The target was a STAS domain-containing protein from the bacterial candidate phyla.

Target sequence: MKLYLEKKASYSLLKISGNIYLDDLKELRETMQTLANQNKPLIIDLRNLKNAHYKIGLLLRGIKRLFLKRCLPLKIVCKDPYILTVISLFDYDIVYDTTKDLVSAKNIVELKI

Starting antibody Fv, numbered sequentially along each chain: VH: QVQLVQSGAEVKKPGASVKVSCKASGYTFTNHGMSWVRQAPGQGLEWMGVISHVGITFYAQKLQGRVTMTTDTSTSTAYMELRSLRSDDTAVYYCARVRRGSLDVWGQGTTVTVSS VL: DIQMTQSPSSLSASVGDRVTITCRASEDIFYNLSWYQQKPGKAPKLLIYAADLLHTGVPSRFSGSGSGTDFTLTISSLQPEDFATYYCQQYYDPSTFGQGTKLEIK

Structure prediction before any mutation:
């Protein structure tokens, strides 16, 4: 797993590439929790992710919960149907937090709902 | 209006198998997984397993090798089969829809009695 | 397997009381915890998901809190219809229920 973090004035961008293994989930959770505490929207870019452990979707649900409590947007950029299936295994509603491209995610987080 | 309707009560002998059905209505069946939970008389809830919306299964470790969960998307029906039944498998068996990781809608339950 | 330990196993309280039930996970489960209410002879009902999100139609006197290993269900003003057994469930790996807490009203 490789993480790339880009902090912008109006949002944080976390890009994840490679493979997410079980042992990666703790680091990933801690990173996203830290970002939730920065009082900015978060975009999680999964476009370069090749595979992920099935627990990733439940992790993302927990992170979404943190952003909801802060009234902050969280968006997930995902276009690979396989990755979308993995993240939605036990939480299909996560699909409603996804976009196919980064531009769409930026537009949503900058407009604030 | 979301509803899960299970098959009727069953009486089985030790060593037999049971297959419980759970017919779903009122939602898009292929969007959500189905979990199975049992409750022995006077006991707490015991998680048995889950089948995801795309047919991937996870089973409780103690039931691994004895349980099979399947779905039929053409009839919006989930199935749980428990093999090599023992008297301590006597329980009420529930199906429940998985939504947001939790079990938000439950079937009415199916009583399975295992006795000689 | 992740073990879920509820406390207390039973309790008695009066209508109007604030009631607190706890659930402890043997491993860190993040926010992947739900609470259920079950009345005798009936299927369980979901109360709380994601540790502290109220399920649709559940009265606002029910609330959840916690993350990681320690979780709490609170009923802020106990009502007669709240007589039931309460269960926590972790759904992080893959899933287990707590042993239950029986709530009796005096």
């Amino acid at each position: 797993m490789k993480l790339y973090l880009e902090k912008k004035a109006s949002y944080s961008l976390l890009k994840i590439s490679g493979n997410i293994y079980l042992d990666d989930l703790k680091e990933l959770r801690e990173t996203m929790q830290t970002l939730a505490n920065q009082n900015k929207p978060l975009i999680i870019d999964l476009r370069n992710l090749k595979n992920a452990h099935y627990k990733i979707g439940l992790l993302l649900r927990g992170i979404k919960r943190l952003f909801l409590k802060r009234c902050l947007p969280l968006k997930i950029v995902c276009k690979d149907p396989y990755i979308l299936t993995v993240i939605s295994l036990f939480d299909y509603d996560i699909v409603y937090d996804t976009t196919k491209d980064l531009v769409s995610a930026k537009n949503i987080v900058e407009l604030k709902i | 209006q979301v509803q899960l309707v299970q098959s009727g009560a069953e009486v089985k002998k030790p060593g037999a198998s049971v297959k419980v059905s759970c017919k779903a209505s009122g939602y898009t069946f292929t969007n959500h997984g189905m979990s199975w939970v049992r409750q022995a008389p006077g006991q707490g809830l015991e998680w048995m397993g889950v089948i995801s919306h795309v047919g991937i299964t996870f089973y409780a470790q103690k039931l691994q090798g004895r349980v099979t969960m399947t779905t039929d998307t053409s009839t919006s029906t989930a199935y749980m089969e428990l093999r090599s039944l023992r008297s301590d498998d006597t329980a009420v068996y529930y199906c429940a829809r998985v939504r947001r990781g939790s079990l938000d809608v439950w079937g009415q339950g199916t009583t399975v009695t295992v006795s000689s | 397997d992740i073990q879920m330990t509820q406390s207390p196993s039973s309790l008695s309280a009066s209508v109007g009381d604030r009631v607190t039930i706890t659930c402890r996970a043997s491993e860190d489960i993040f926010y992947n915890l739900s609470w259920y209410q079950q009345k005798p002879g009936k299927a369980p009902k979901l109360l709380i998901y994601a540790a502290d999100l109220l399920h649709t139609g559940v009265p606002s006197r029910f609330s959840g809190s916690g993350s990681g290993t320690d979780f709490t269900l609170t009923i802020s003003s106990l009502q007669p219809e709240d007589f039931a057994t309460y269960y926590c469930q972790q759904y992080y790996d893959p899933s287990t229920f707590g042993q239950g807490t029986k709530l009796e009203i005096k």

Every structure and every effect on binding described here was predicted by computation, not measured.

## Candidate 1

Four light-chain swaps came together: tyrosine 31 to tryptophan, aspartate 52 to asparagine, tyrosine 91 to serine and tyrosine 92 to phenylalanine. The set was expected to hurt binding, so the starting design remained the running best. Light-chain Trp31 reached more of the target, but Asn52 on the same chain made only a hydrogen bond to target Arg65, where aspartate had formed a salt bridge. Light-chain Ser91 left target Leu58 to hydrogen-bond with Arg61, and light-chain Phe92 shifted from target Lys55 to Leu58. No single swap could be blamed.

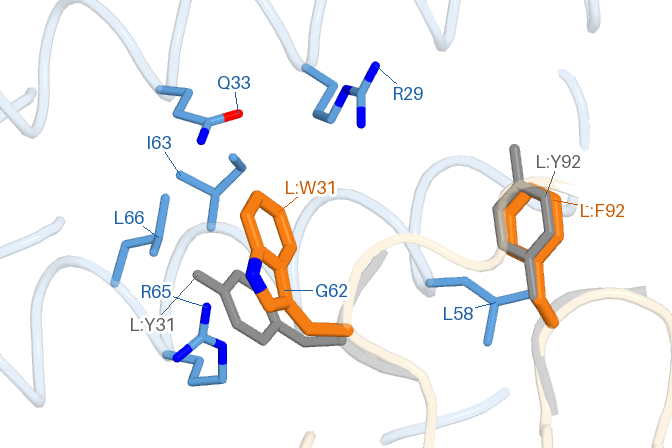
Light-chain tyrosine 31 to tryptophan and tyrosine 92 to phenylalanine, with old side chains gray, new ones orange, and target residues, including Leu58 and Arg65, blue. These views use one predicted model apiece and draw its polar contacts as dashes; the text counts only contacts that most of the models share.

## Candidate 2

Swapping heavy-chain glycine 101 to arginine, in CDR-H3, was expected to hurt badly. The glycine's backbone had hydrogen-bonded to that of target Phe90, whereas the variant could not be placed reliably on the target. So close an approach probably left no room for a long, charged side chain.

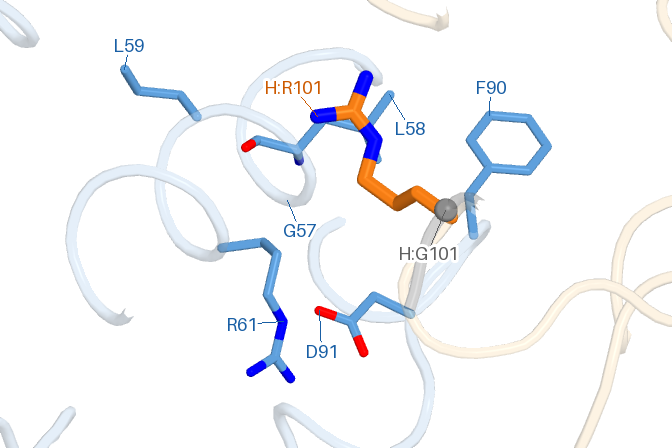
Heavy-chain glycine 101 to arginine, overlaid on the earlier pose beside target Leu58, Arg61 and Phe90.

## Candidate 3

Light-chain tyrosine 31 to arginine, in CDR-L1, was also expected to hurt greatly. Tyrosine had rested against target Gly62 and Leu66. With arginine, no trustworthy complex emerged, perhaps because a flat ring had given way to a positive charge near the target's Arg65 and Lys69.

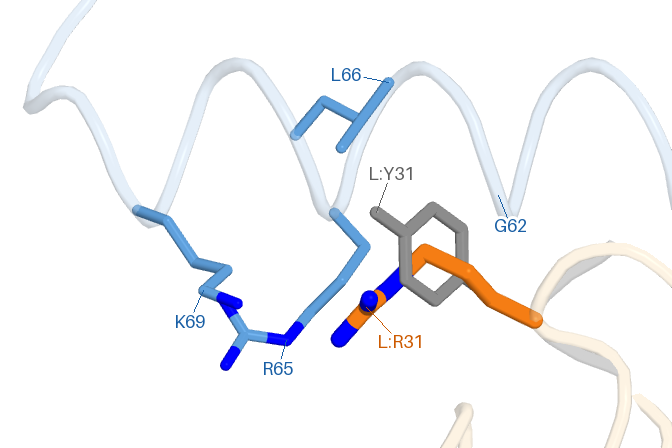
Light-chain tyrosine 31 to arginine, overlaid on the earlier pose beside target Gly62, Arg65, Leu66 and Lys69.

## Candidate 4

Heavy-chain valine 98 to leucine, in CDR-H3, was expected to help, and this candidate became the running best. Both residues touched target Phe90, but leucine, one carbon larger, may have fitted the ring more closely. Elsewhere, heavy-chain Asn31 gained a hydrogen bond to target Tyr92, while heavy-chain Val50 lost contact with target Phe90.

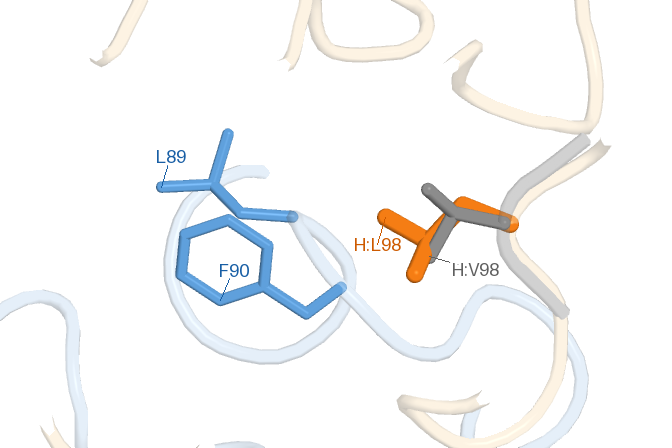
Heavy-chain valine 98 to leucine, with target Leu89 and Phe90.

## Candidate 5

Changing heavy-chain glycine 101 to alanine was expected to help, and the swap joined Leu98 in the running best. The backbone hydrogen bond to target Phe90 persisted, the bond from heavy-chain Asn31 disappeared, and no new contact explained the gain. Alanine restricts a backbone more than glycine does, so it may have steadied the loop without arginine's bulk.

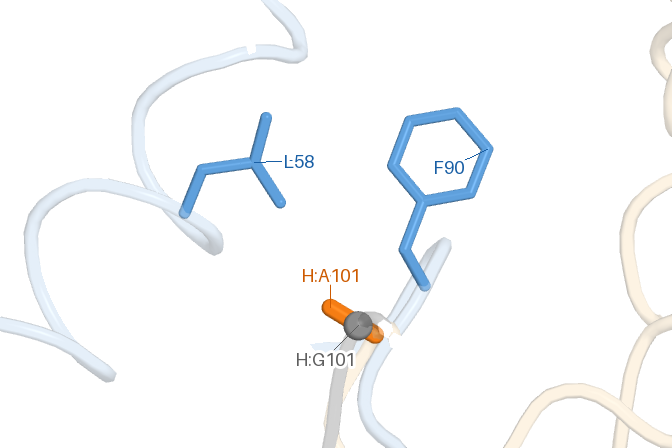
Heavy-chain glycine 101 to alanine, with target Leu58 and Phe90.

## Candidate 6

In CDR-H1, heavy-chain asparagine 31 to lysine was expected to make little difference, and it was not adopted. Either side chain lay against target Tyr92, suggesting that this contact tolerated changes in length and charge.

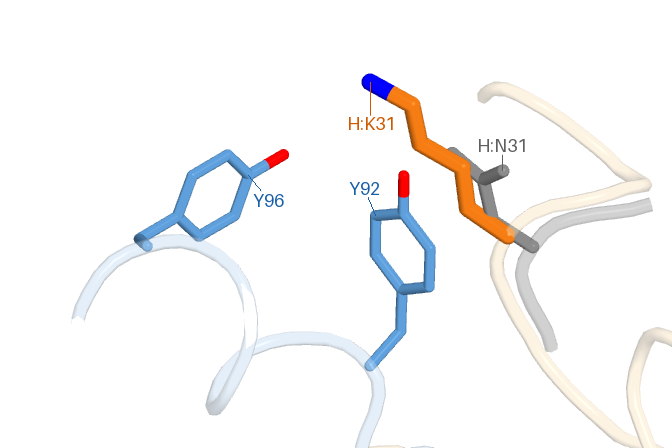
Heavy-chain asparagine 31 to lysine, with target Tyr92 and Tyr96.

## Candidate 7

This candidate combined heavy-chain asparagine 31 to aspartate, histidine 53 to proline, arginine 99 to tyrosine and alanine 101 to serine. Together they were expected to hurt. On the heavy chain, Asp31 still touched target Tyr92, and Ser101 added a hydrogen bond to the backbone of target Phe90. However, Pro53 gave up the hydrogen bond to target Ser88 and only grazed Leu89, while uncharged Tyr99 could not keep the salt bridge to target Asp93. These losses plausibly outweighed the gains, although their shares were unknown.

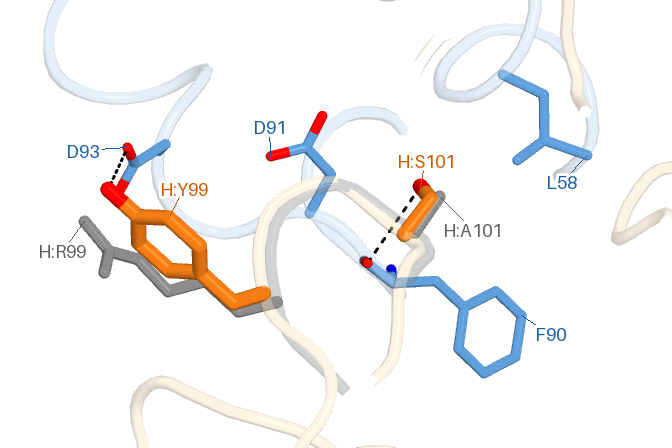
Heavy-chain alanine 101 to serine and arginine 99 to tyrosine, with target Phe90, Asp91 and Asp93.

## Candidate 8

Light-chain tyrosine 91 to phenylalanine, in CDR-L3, was expected neither to help nor to hurt, leaving the running best unchanged. The ring's contact moved from target Leu58 to Phe90, and the heavy chain gained hydrogen bonds to target Asp91 and Tyr92. The tyrosine's hydroxyl appeared dispensable.

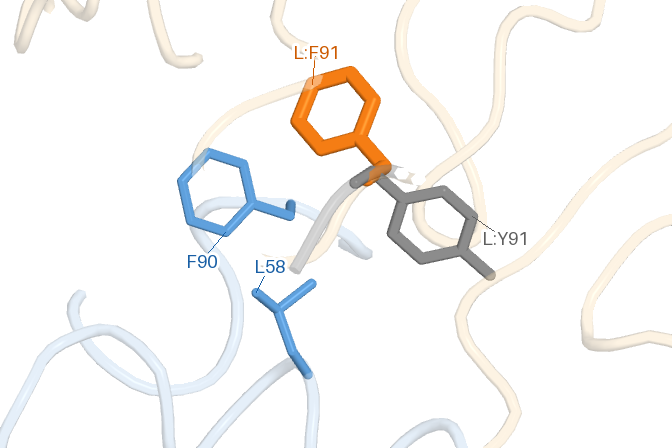
Light-chain tyrosine 91 to phenylalanine, with target Leu58 and Phe90.

## Candidate 9

Heavy-chain leucine 98 to lysine and arginine 100 to phenylalanine accompanied light-chain aspartate 28 to asparagine and tyrosine 92 to lysine. The combination was expected to hurt severely, and it gave no dependable binding geometry. It removed the charges that had paired with target Asp93 and Arg29, and put lysines where side chains had met the target's nonpolar Phe90 and positive Lys55. Any of these mismatches could have contributed.

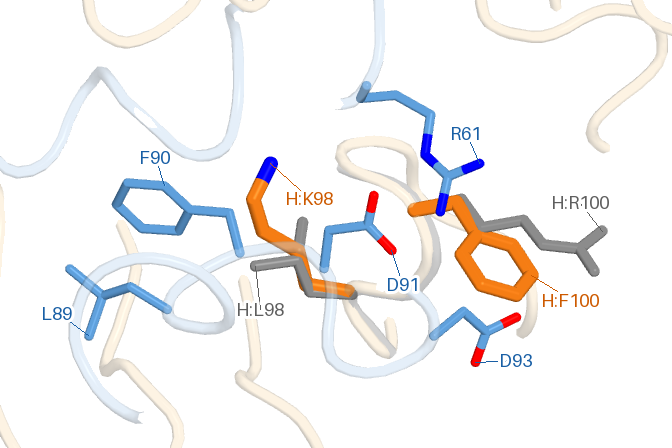
Heavy-chain arginine 100 to phenylalanine and leucine 98 to lysine, overlaid on the earlier pose beside target Arg61, Phe90 and Asp93.

## Candidate 10

Heavy-chain asparagine 31 to lysine and isoleucine 56 to lysine accompanied light-chain tyrosine 91 to phenylalanine and aspartate 93 to phenylalanine. The combination was expected to help, and all four swaps entered the running best.

Light-chain Phe93 gave up aspartate's salt bridge to target Lys55, but made a backbone hydrogen bond to that residue and settled against the target's aromatic Tyr54 and Phe90. Heavy-chain Lys56 leaned on target Leu89, which isoleucine had scarcely reached, presumably using the nonpolar stretch of its side chain. Heavy-chain Lys31 stayed on target Tyr92, and light-chain Phe91 only brushed target Leu58. These last two swaps had each been neutral alone, which pointed toward the other two or a joint effect, without isolating a cause.

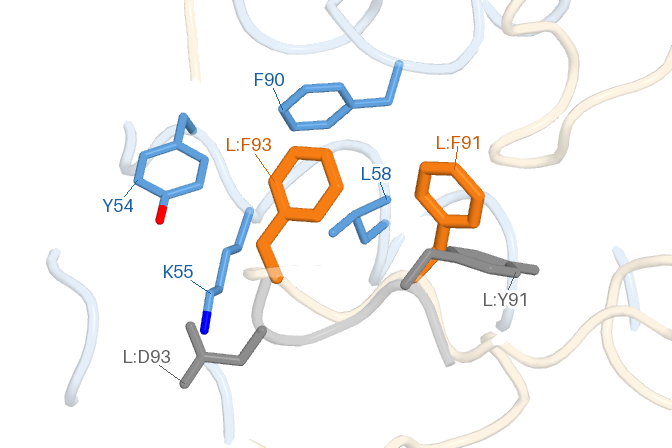
Light-chain aspartate 93 to phenylalanine and tyrosine 91 to phenylalanine, with target Tyr54, Lys55, Leu58 and Phe90.

## Candidate 11

The swap of light-chain tyrosine 31 to isoleucine was expected to hurt. Tyrosine had spanned target Gly62, Arg65 and Leu66, but the shorter, branched isoleucine missed Leu66. New CDR-H3 contacts with target Arg61 and Asp91 did not compensate, suggesting that this face of the helix was better covered by a ring.

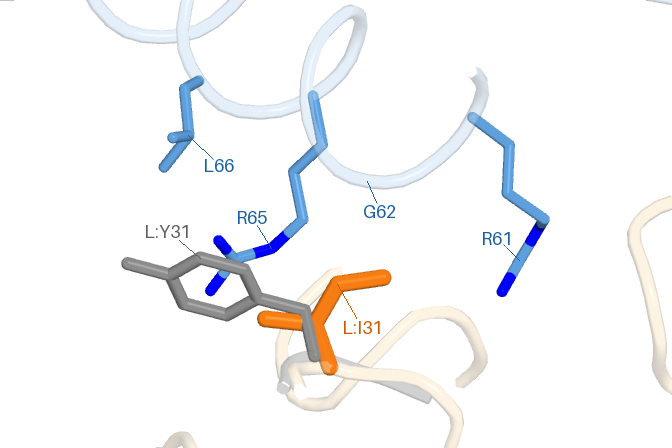
Light-chain tyrosine 31 to isoleucine, with target Gly62, Arg65 and Leu66.

## Candidate 12

In CDR-H2, heavy-chain serine 52 to proline was expected to hurt substantially. Proline made fuller contact with target Leu89 than serine had, but neighboring heavy-chain His53 stopped packing against target Ser88 and gained a hydrogen bond to its backbone. The contacts hardly accounted for so large a penalty, though proline's rigid ring may have strained the loop.

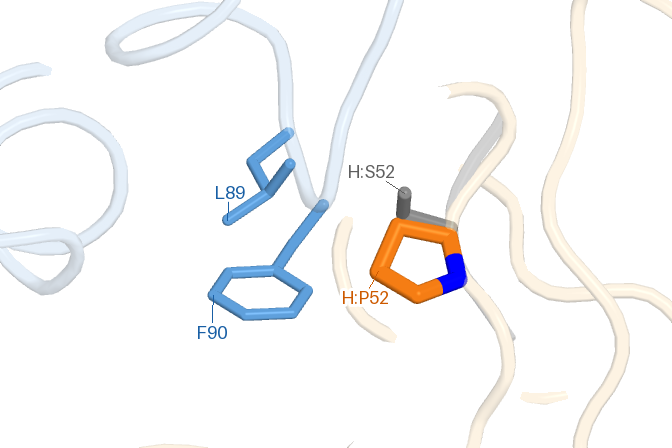
Heavy-chain serine 52 to proline, with target Leu89 and Phe90.

## Candidate 13

Light-chain tyrosine 92 to threonine, in CDR-L3, was expected to hurt a great deal. The backbone hydrogen bond to target Lys55 survived, but packing against target Lys55 and Leu58 vanished, and light-chain Asn32 also lost touch with Leu58. Threonine was probably too small to cover this patch.

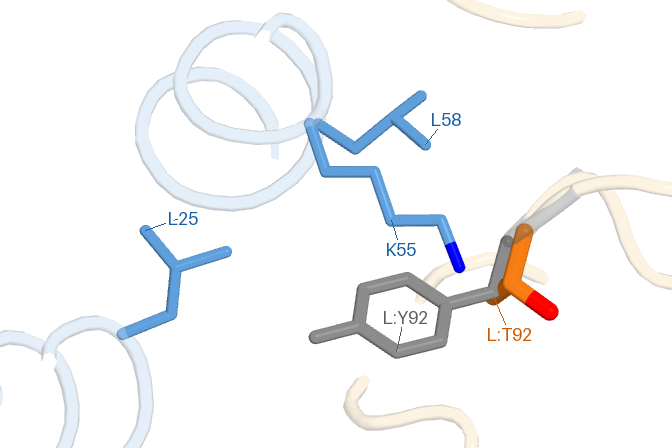
Light-chain tyrosine 92 to threonine, with target Leu25, Lys55 and Leu58.

## Candidate 14

Four light-chain swaps were combined: tyrosine 31 to valine, leucine 53 to phenylalanine, phenylalanine 91 to isoleucine and tyrosine 92 to histidine. As a group they were expected to hurt badly. On the light chain, Phe53 newly reached target Lys69, and Ile91 met target Leu58 and Phe90. Yet Val31 retained only target Gly62, and His92 lost its hold on target Lys55. The result agreed with the single swaps at these tyrosines, although the damage could not be apportioned.

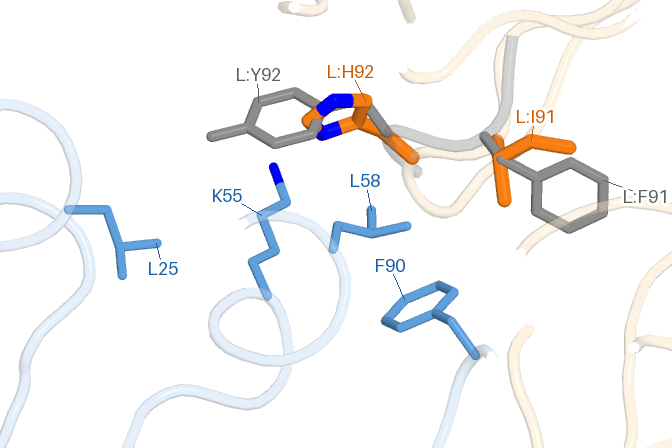
Light-chain tyrosine 92 to histidine and phenylalanine 91 to isoleucine, with target Lys55, Leu58 and Phe90.

## Candidate 15

With heavy-chain arginine 100 to histidine, binding was expected to stay about the same, so arginine remained. It had formed a salt bridge with target Asp93 while sitting near the like charge of target Arg61. Histidine lost both the attraction and the repulsion, and hydrogen-bonded to target Asp91. These changes may have roughly cancelled.

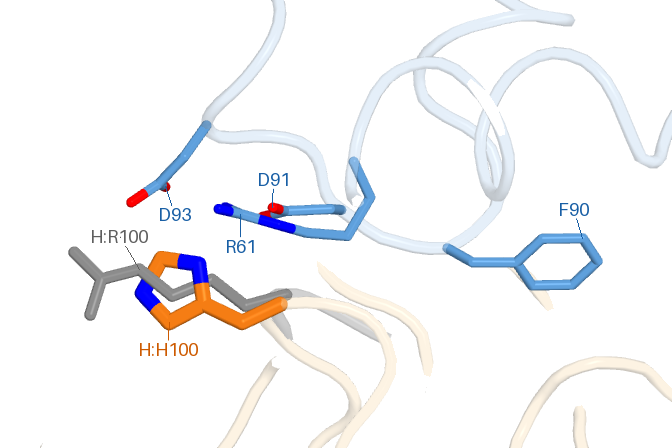
Heavy-chain arginine 100 to histidine, with target Arg61, Asp91 and Asp93.

## Candidate 16

Light-chain phenylalanine 30 to tyrosine, in CDR-L1, was expected to hurt. The ring kept its contacts with target Arg29, Gln33, Gly62 and Ile63 and added Leu59, so the local contacts did not explain the decline. One possibility was the cost of partly burying a hydroxyl without a hydrogen-bond partner.

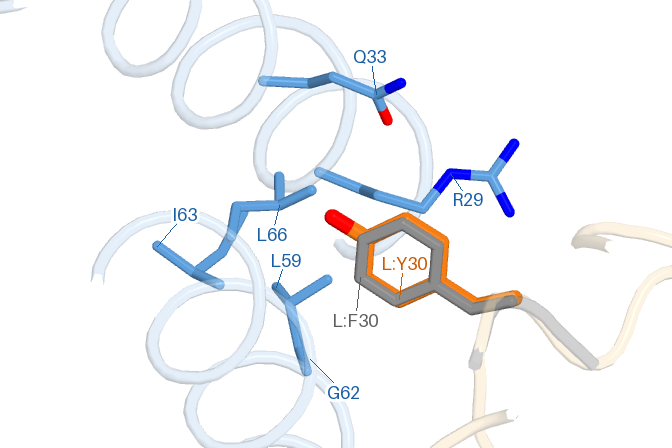
Light-chain phenylalanine 30 to tyrosine, with target Arg29, Gln33, Leu59, Gly62 and Ile63.

## Candidate 17

Changing heavy-chain leucine 98 to phenylalanine was expected to hurt sharply. Contact with target Phe90 remained, but heavy-chain His53 lost its hydrogen bond to target Ser88, and heavy-chain Arg100 no longer packed against target Asp93. The larger ring may have overfilled a space that suited leucine, disturbing the loops around it.

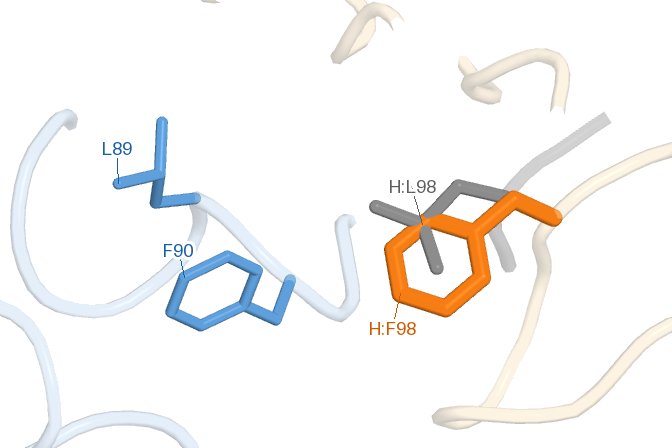
Heavy-chain leucine 98 to phenylalanine, with target Leu89 and Phe90.

## The resulting design

Candidate 10 was the overall best and was predicted to bind far better than the starting design. It carried heavy-chain Lys31, Lys56, Leu98 and Ala101, with light-chain Phe91 and Phe93.

Final sequence: VH: QVQLVQSGAEVKKPGASVKVSCKASGYTFTKHGMSWVRQAPGQGLEWMGVISHVGKTFYAQKLQGRVTMTTDTSTSTAYMELRSLRSDDTAVYYCARLRRASLDVWGQGTTVTVSS VL: DIQMTQSPSSLSASVGDRVTITCRASEDIFYNLSWYQQKPGKAPKLLIYAADLLHTGVPSRFSGSGSGTDFTLTISSLQPEDFATYYCQQFYFPSTFGQGTKLEIK

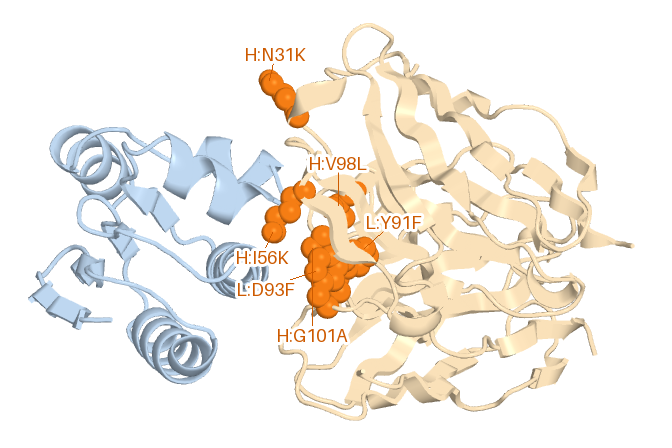
The whole final complex, with the target pale blue, the binder pale orange and the side chains that differ from the start as orange spheres.

## What the predictions favored

Around target Phe90, the predictions favored nonpolar side chains of closely matched size. At heavy-chain position 98, leucine surpassed both valine and phenylalanine. At heavy-chain position 101, whose backbone bonded to the target's, alanine did better than glycine and far better than arginine. Light-chain Phe93 against target Tyr54 and Phe90, and heavy-chain Lys56 against target Leu89, were favored only as part of a group.

Along the target helix from Lys55 to Leu66, the predictions favored keeping the aromatic light-chain residues Phe30, Tyr31 and Tyr92, where every single swap tried was expected to hurt. The best design also kept the hydrogen bond from heavy-chain His53 to target Ser88, and salt bridges from light-chain Asp28 to target Arg29, light-chain Asp52 to target Arg65, and heavy-chain Arg99 to target Asp93, though none of these binder residues was swapped alone. Heavy-chain positions 31 and 100 and light-chain position 91 tolerated their individual swaps.

The changes to avoid, by these predictions, were arginine at heavy-chain 101 or light-chain 31, phenylalanine at heavy-chain 98, proline at heavy-chain 52, an added hydroxyl at light-chain 30, and smaller side chains in place of light-chain Tyr31 and Tyr92.